Side-chain requirements of a minibinder against a YlbF/YmcA protein

A helical surface that mixes aliphatic and aromatic side chains with lysine, glutamate and asparagine poses a chemical problem: a binder must cover the nonpolar groups without stranding the polar ones away from water. The target here, the control of competence regulator ComK (YlbF/YmcA) from Bacillota, presents such a surface.

Target sequence: MDINKKALELANSIKSSDEFKLMKKSKSQLDKNKNLKRQLDNYIDKKNKLYSNNRIEDASSKLVELNKEYQEFFNLPLVSSYMKSTRDFNNLMEKVYKSIEKELLK

Starting 76-residue minibinder: DDFIDALIDLLEEIAKEILKALFGDKTDKIADKFFKDIKEEIKKDDKLSPEEKVEKLFPLFKKYFMIILSIFFSSN

The predicted pose of the binder on its target:
Amino acid sequence: MDINKKALELANSIKSSDEFKLMKKSKSQLDKNKNLKRQLDNYIDKKNKLYSNNRIEDASSKLVELNKEYQEFFNLPLVSSYMKSTRDFNNLMEKVYKSIEKELLK
Amino acid sequence: DDFIDALIDLLEEIAKEILKALFGDKTDKIADKFFKDIKEEIKKDDKLSPEEKVEKLFPLFKKYFMIILSIFFSSN
């Protein structure tokens, strides 16, 4: 049995999920608005720099201030909808990894 | 330790396939940094049993994977 092949099959199953598909659809709708896309890309770039240039604990603390700067952006309907879809996908991934952990510790 | 290395490699491969599908190669550098940090953290304490290493590995891996997703999805 090839473990790498099974890992790829799991990844493909995750990509077929409703959560993954909704997240991609929500991102595509957001990307059609050039101003929203630009603001999201700027936010992503700033977060990436925080975690790339700092220890995780320090970056997490600085993220609080960054999120205050973007608070009104997060309330926009298309952005809020996208953020919800990312949280739903993150919840799916948490369940997947927890299930693997549970079976290994049985 | 061969089991732990294989498990870390499996989790990393799953994570990289998902990240590639979502973001292409944009996450490669930070993902490589985080997975290297995970491996070093787990192997640092040679007194841990294999079961204790697995119990430590999954919360740490989930934390770092969720940070990567948070960065590139922009979720709070």

All structures and outcomes are computed, with no affinity measurement behind them. Each mutant is made from, and compared with, the working design, meaning the best so far. Substitutions always refer to the binder.

(1) L11E+S70R alters Leu11, which has no steady target contact, and Ser70, which hydrogen-bonds to target Lys47. Predicted binding is essentially unchanged, and the starting design stays. Glu11 only grazes the target, while Arg70 keeps a backbone hydrogen bond to Lys47 but loses serine's other bond, which therefore seems dispensable.

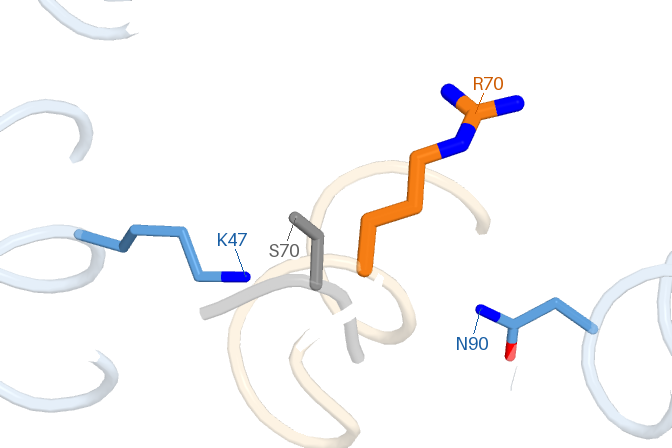
S70R near target Lys47 and Asn90, with the old side chain gray, the new one orange and target residues blue, as in all close-ups. These views use one predicted model apiece and draw its polar contacts as dashes; the discussion ignores those that don't recur across predictions.

(2) E51I+I67M replaces Glu51, which lacks a steady partner, and Ile67, which rests on target Tyr51 and Ile56. The pair makes no appreciable difference to predicted binding and is not kept. Ile51 finds no partner either, and Met67 covers the same patch, as one nonpolar chain standing in for another might.

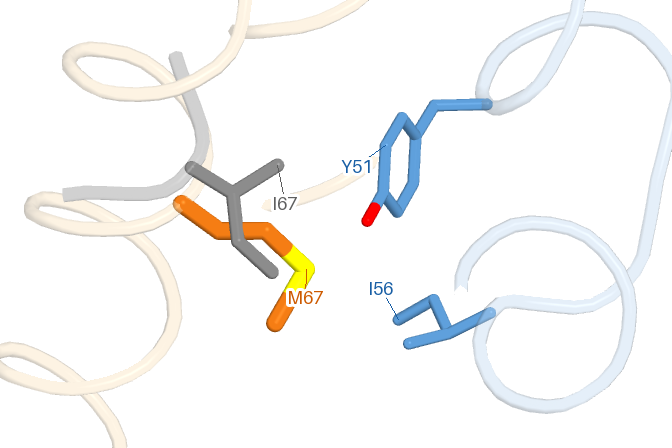
I67M beside target Tyr51 and Ile56.

(3) In E13F+K62E, the old Glu13 lies against target Asn4, and Lys62 forms a salt bridge with target Glu94. Predicted binding stays level, so neither substitution is retained. Phe13 reaches target Ala7 and Leu8, while Glu62 sets like charges close together. New packing may offset the repulsion, or both may matter little.

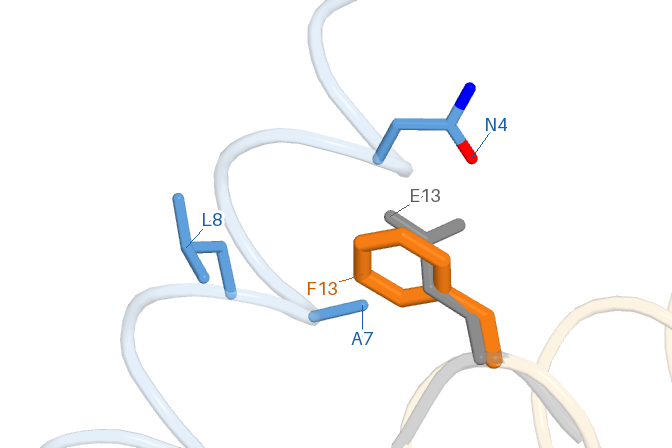
E13F with target Asn4, Ala7 and Leu8.

(4) F61I+L69E changes Phe61, which packs against target Tyr97, and Leu69, which brushes target Phe89 and Asn90. Predicted binding is greatly reduced, and the mutant is discarded. No reliable pose emerges, so its contacts cannot be read. A carboxylate beside Phe89 could be costly to strip of water, but that effect is not separable from the loss of the ring at 61.

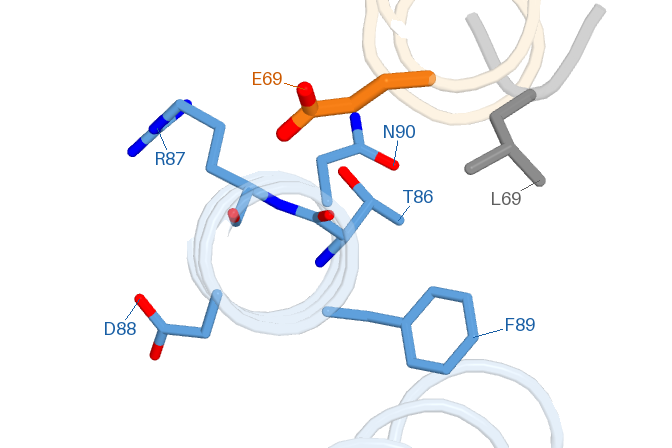
L69E laid onto the earlier design's pose, near target Thr86, Arg87, Asp88, Phe89 and Asn90.

(5) E13Q+F61W revisits Glu13, against target Asn4, and Phe61, against target Tyr97. With predicted binding about the same, the starting design stands. Gln13 has no steady contact and Trp61 still meets Tyr97, so a larger ring appears to fit without adding much.

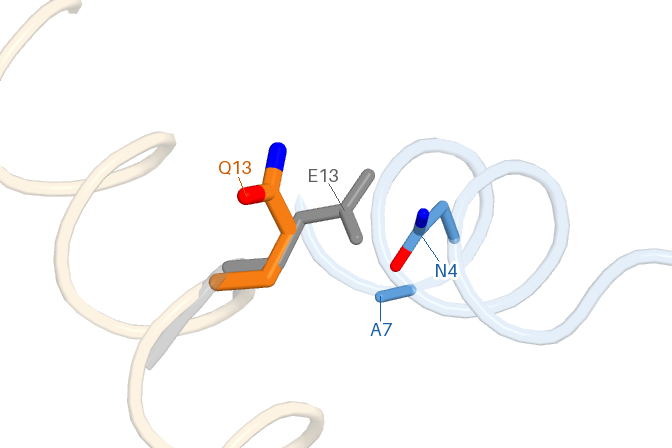
E13Q near target Asn4 and Ala7.

(6) I14V+S74P substitutes Ile14, in glancing contact with target Ala7 and Tyr97, and loop residue Ser74, against target Leu40, Tyr43 and Ile44. Predicted binding is greatly improved, and this becomes the working design. Val14 settles on target Ala7 and Leu10, Pro74 lies on target Leu40, Tyr82 and Met83, and the backbone of binder Phe73 gains a hydrogen bond to target Lys47. Proline may stiffen the loop while supplying nonpolar surface, though valine could share the credit. The gain comes despite loss of the Lys62 salt bridge.

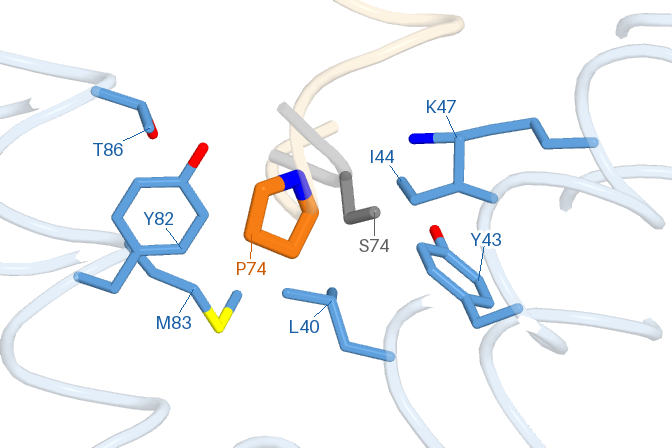
S74P among target Leu40, Tyr43, Ile44, Lys47, Tyr82, Met83 and Thr86.

(7) E13D+Y64H shortens Glu13, now without a steady contact, and replaces Tyr64, which covers target Ile56. The result is reduced predicted binding, and the pair is dropped. Asp13 skims target Asn4 and Ala7, and His64 scarcely reaches Ile56. Lost nonpolar contact may be responsible, as may aspartate's poor suitability for a helix.

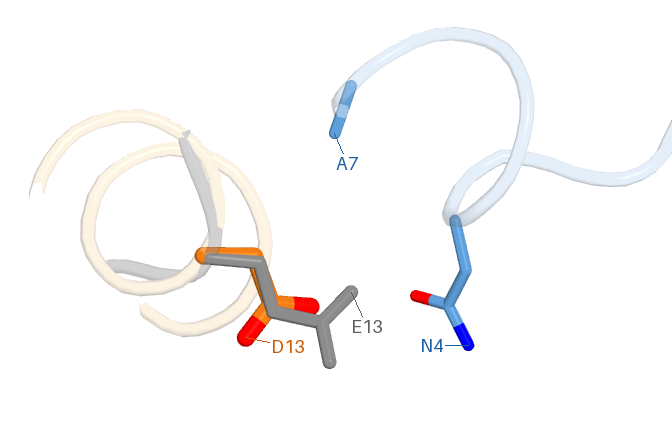
E13D near target Asn4 and Ala7.

(8) M66L+P74A exchanges Met66, on target Met93 and Glu94, and Pro74, on target Leu40, Tyr82 and Met83. Predicted binding is reduced, so the working design stays. Leu66 trades Met93 for target Asn90, Ala74 returns to the partners serine had, and binder Phe73 loses its backbone bond to target Lys47. A looser loop or a poorer fit of branched leucine could account for the decline.

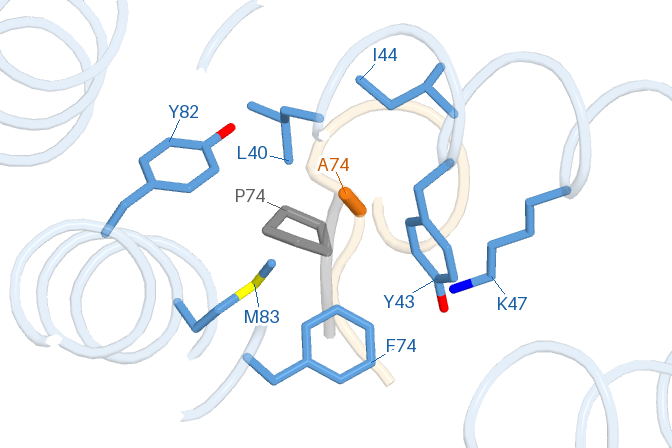
P74A with target Leu40, Tyr43, Ile44, Lys47, Tyr82 and Met83.

(9) E17K+I71F alters Glu17, which contacts target Ala11 and forms a salt bridge with target Lys15, and Ile71, which lies on target Lys47, Asn48 and Tyr51. A large reduction in predicted binding rules the mutant out. Lys17 turns to target Asn4, Phe71 leaves Lys47, and the first binder helix sheds packing elsewhere. Charge reversal beside Lys15 is a plausible cause, but the bulkier ring may contribute.

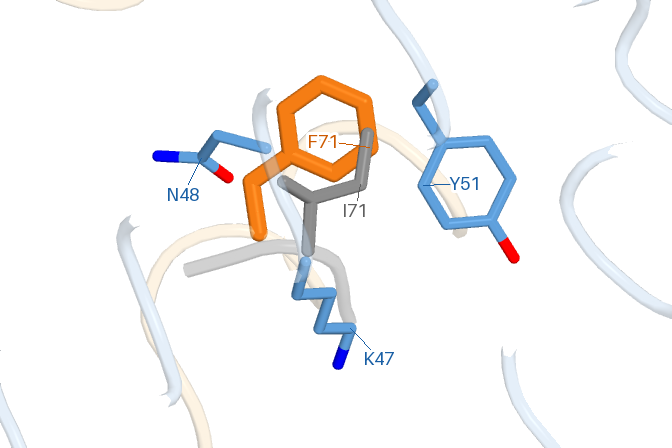
I71F beside target Lys47, Asn48 and Tyr51.

(10) F58L+P74A changes Phe58, against target Ile100, Glu101 and Leu104, and again Pro74, against target Leu40, Tyr82 and Met83. Predicted binding is roughly unchanged, and the pair is set aside. Leu58 packs on target Glu101, Leu104 and Leu105 and makes a backbone hydrogen bond to target Tyr97, while Ala74 shifts as before. Either Leu58 compensates for losing proline, or M66L caused much of the decline in mutant 8.

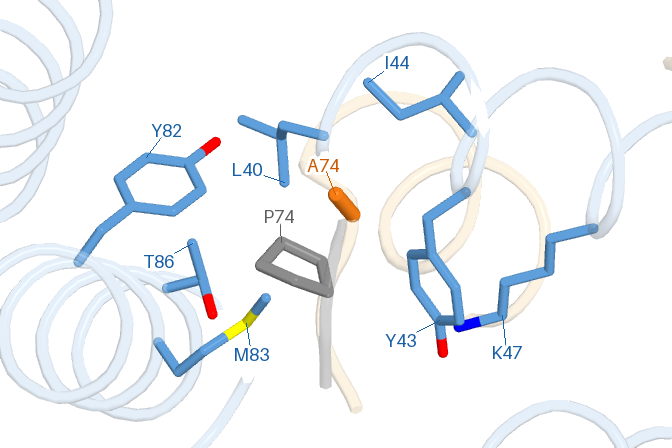
P74A among target Leu40, Tyr43, Ile44, Lys47, Tyr82, Met83 and Thr86.

(11) I30M+F58H replaces Ile30, on target Tyr51, and Phe58, on target Ile100, Glu101 and Leu104. Predicted binding is sharply reduced, and neither is kept. Met30 moves to target Asn48. His58 retains Glu101 and bonds through its backbone to target Tyr97, but leaves Ile100 and Leu104. A polar ring probably suits those aliphatic neighbours poorly, although Met30 cannot be excluded.

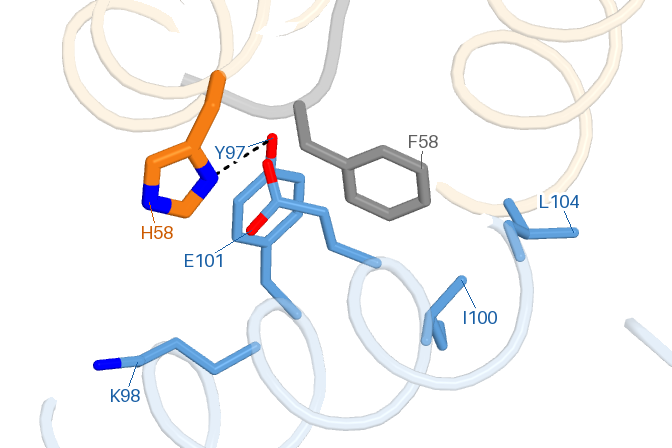
F58H with target Tyr97, Ile100, Glu101 and Leu104.

(12) F58L+N76Q again changes Phe58, with the same partners, along with terminal Asn76, which just reaches target Asn67. Predicted binding is improved, and the mutant takes over as the working design. Leu58 packs on target Ile100 and Glu101, Gln76 reaches target Phe74, and binder Lys62 regains its salt bridge with target Glu94. Nonpolar character seems to count for more than aromaticity at 58, and glutamine's extra reach may also help.

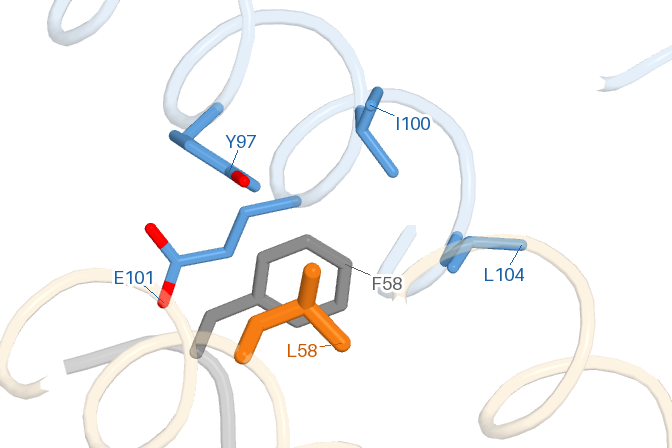
F58L with target Tyr97, Ile100, Glu101 and Leu104.

(13) F61V+S75P substitutes Phe61, on target Tyr97, and Ser75, whose backbone hydrogen-bonds to target Tyr43. This pair improves predicted binding and is carried forward. Val61 still meets Tyr97, and Pro75 nestles against target Tyr43, Asn67, Phe74 and Met83. A second proline plausibly fixes the loop against this largely nonpolar patch, though its effect is not isolated. Tolerance of valine at 61 also points toward Glu69 as the difficulty in mutant 4.

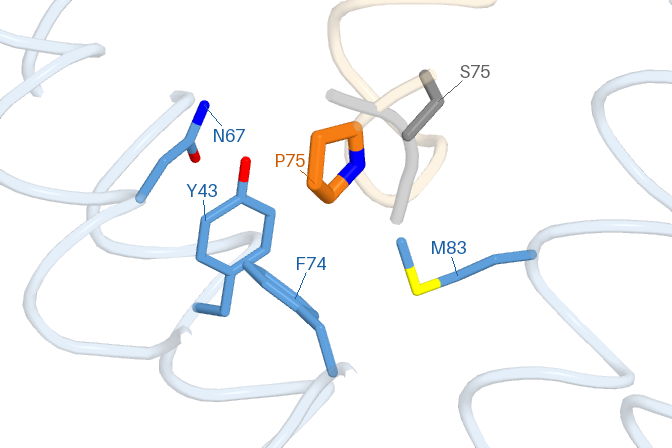
S75P among target Tyr43, Asn67, Phe74 and Met83.

(14) I18V+I30L trims Ile18, which packs on target Ala11, Ile14 and Phe89, and replaces Ile30, now without a steady partner. No real change in predicted binding follows, and the working design stays. Val18 keeps the same partners and Leu30 gains none, consistent with conservative aliphatic exchanges.

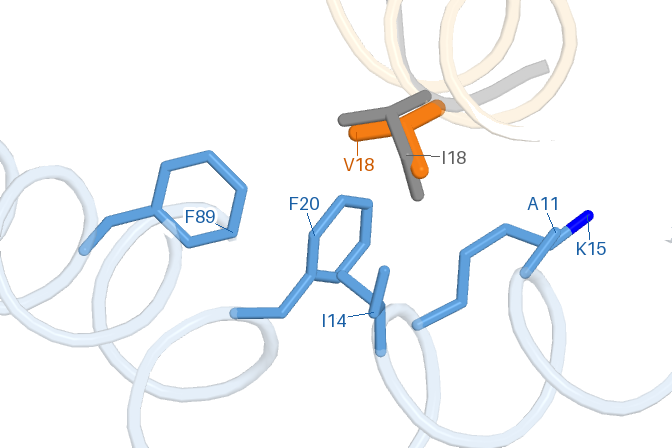
I18V with target Ala11, Ile14, Lys15, Phe20 and Phe89.

(15) E17K+L69K changes Glu17, which touches target Ala11 and pairs with target Lys15, and Leu69, which now packs on target Phe89. Predicted binding is greatly reduced, and the mutant is dropped. The pose shifts, with Lys17 only grazing target Asn4 and Ala7, and Lys69 hydrogen-bonding to target Asn90 instead of covering Phe89. Mutants 4 and 9 suggest that both a charge at 69 and reversal at 17 are costly, although neither is tested alone.

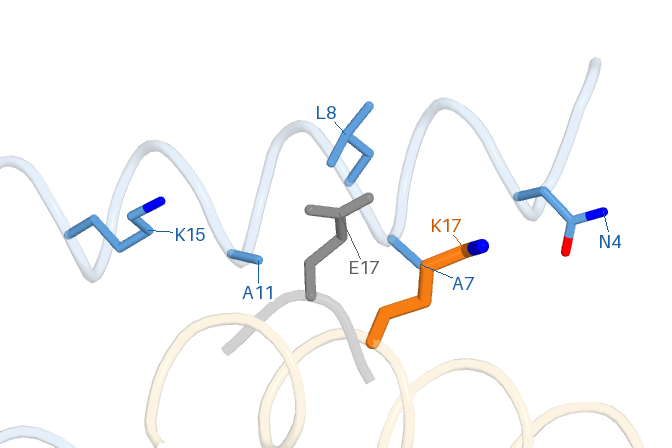
E17K near target Asn4, Ala7, Leu8, Ala11 and Lys15.

(16) L10I+L58I swaps isomers at Leu10, on target Ile3 and Ala7, and Leu58, on target Ile100 and Glu101. Predicted binding holds about steady, and neither is adopted. Ile10 keeps its partners and Ile58 trades Ile100 for target Tyr97, suggesting that both sites accept different branching.

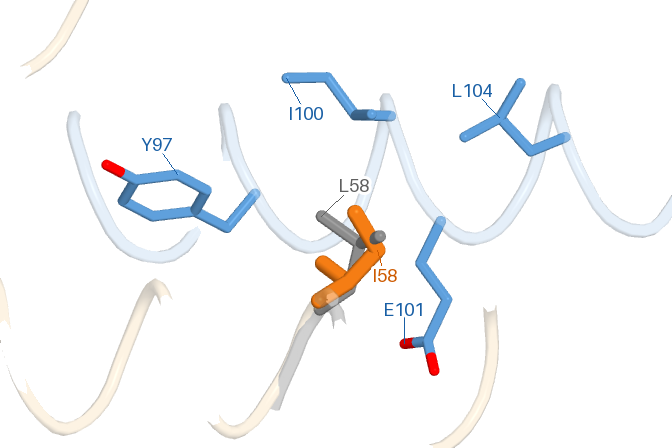
L58I with target Tyr97, Ile100, Glu101 and Leu104.

The best design overall is mutant 13, which carries I14V+F58L+F61V+S74P+S75P+N76Q. Its modelled interface is confident, and its predicted binding is greatly improved over the start.

Final sequence: DDFIDALIDLLEEVAKEILKALFGDKTDKIADKFFKDIKEEIKKDDKLSPEEKVEKLLPLVKKYFMIILSIFFPPQ

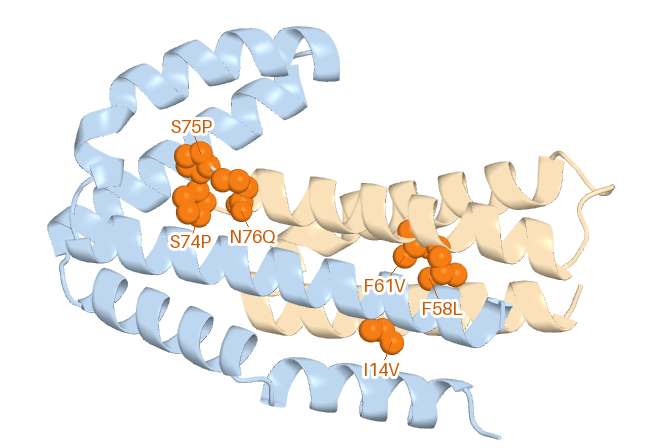
The final complex, with the target pale blue, the binder pale orange and side chains that differ from the start as orange spheres.

The predictions favor a mostly nonpolar binder face with a constrained terminal loop, although paired substitutions leave individual credit uncertain. In the first helix, aliphatic residues at 10, 14, 18 and 22 cover target Ile3, Ala7, Leu10, Ala11, Ile14, Phe20 and Phe89, and Glu17 complements target Lys15. In the third, the predictions favor leucine or isoleucine at 58 beside target Glu101 and a nonpolar residue, as small as valine, at 61 on target Tyr97. Phe65, Met66 and Leu69 cover target Met93 and Phe89, and Ile71 rests on target Tyr51.

In the loop, Phe73 packs on target Met23, Thr86 and Phe89 and bonds through its backbone to target Lys47. Prolines at 74 and 75 are favored against target Tyr43, Phe74, Tyr82 and Met83, followed by Gln76, which finally hydrogen-bonds to target Asn90. The salt bridge from 62 appears optional. The substitutions to avoid, on these predictions, are lysine at 17, either charge at 69 and histidine at 58, with weaker evidence against Asp13, Met30, His64, Leu66 and Phe71.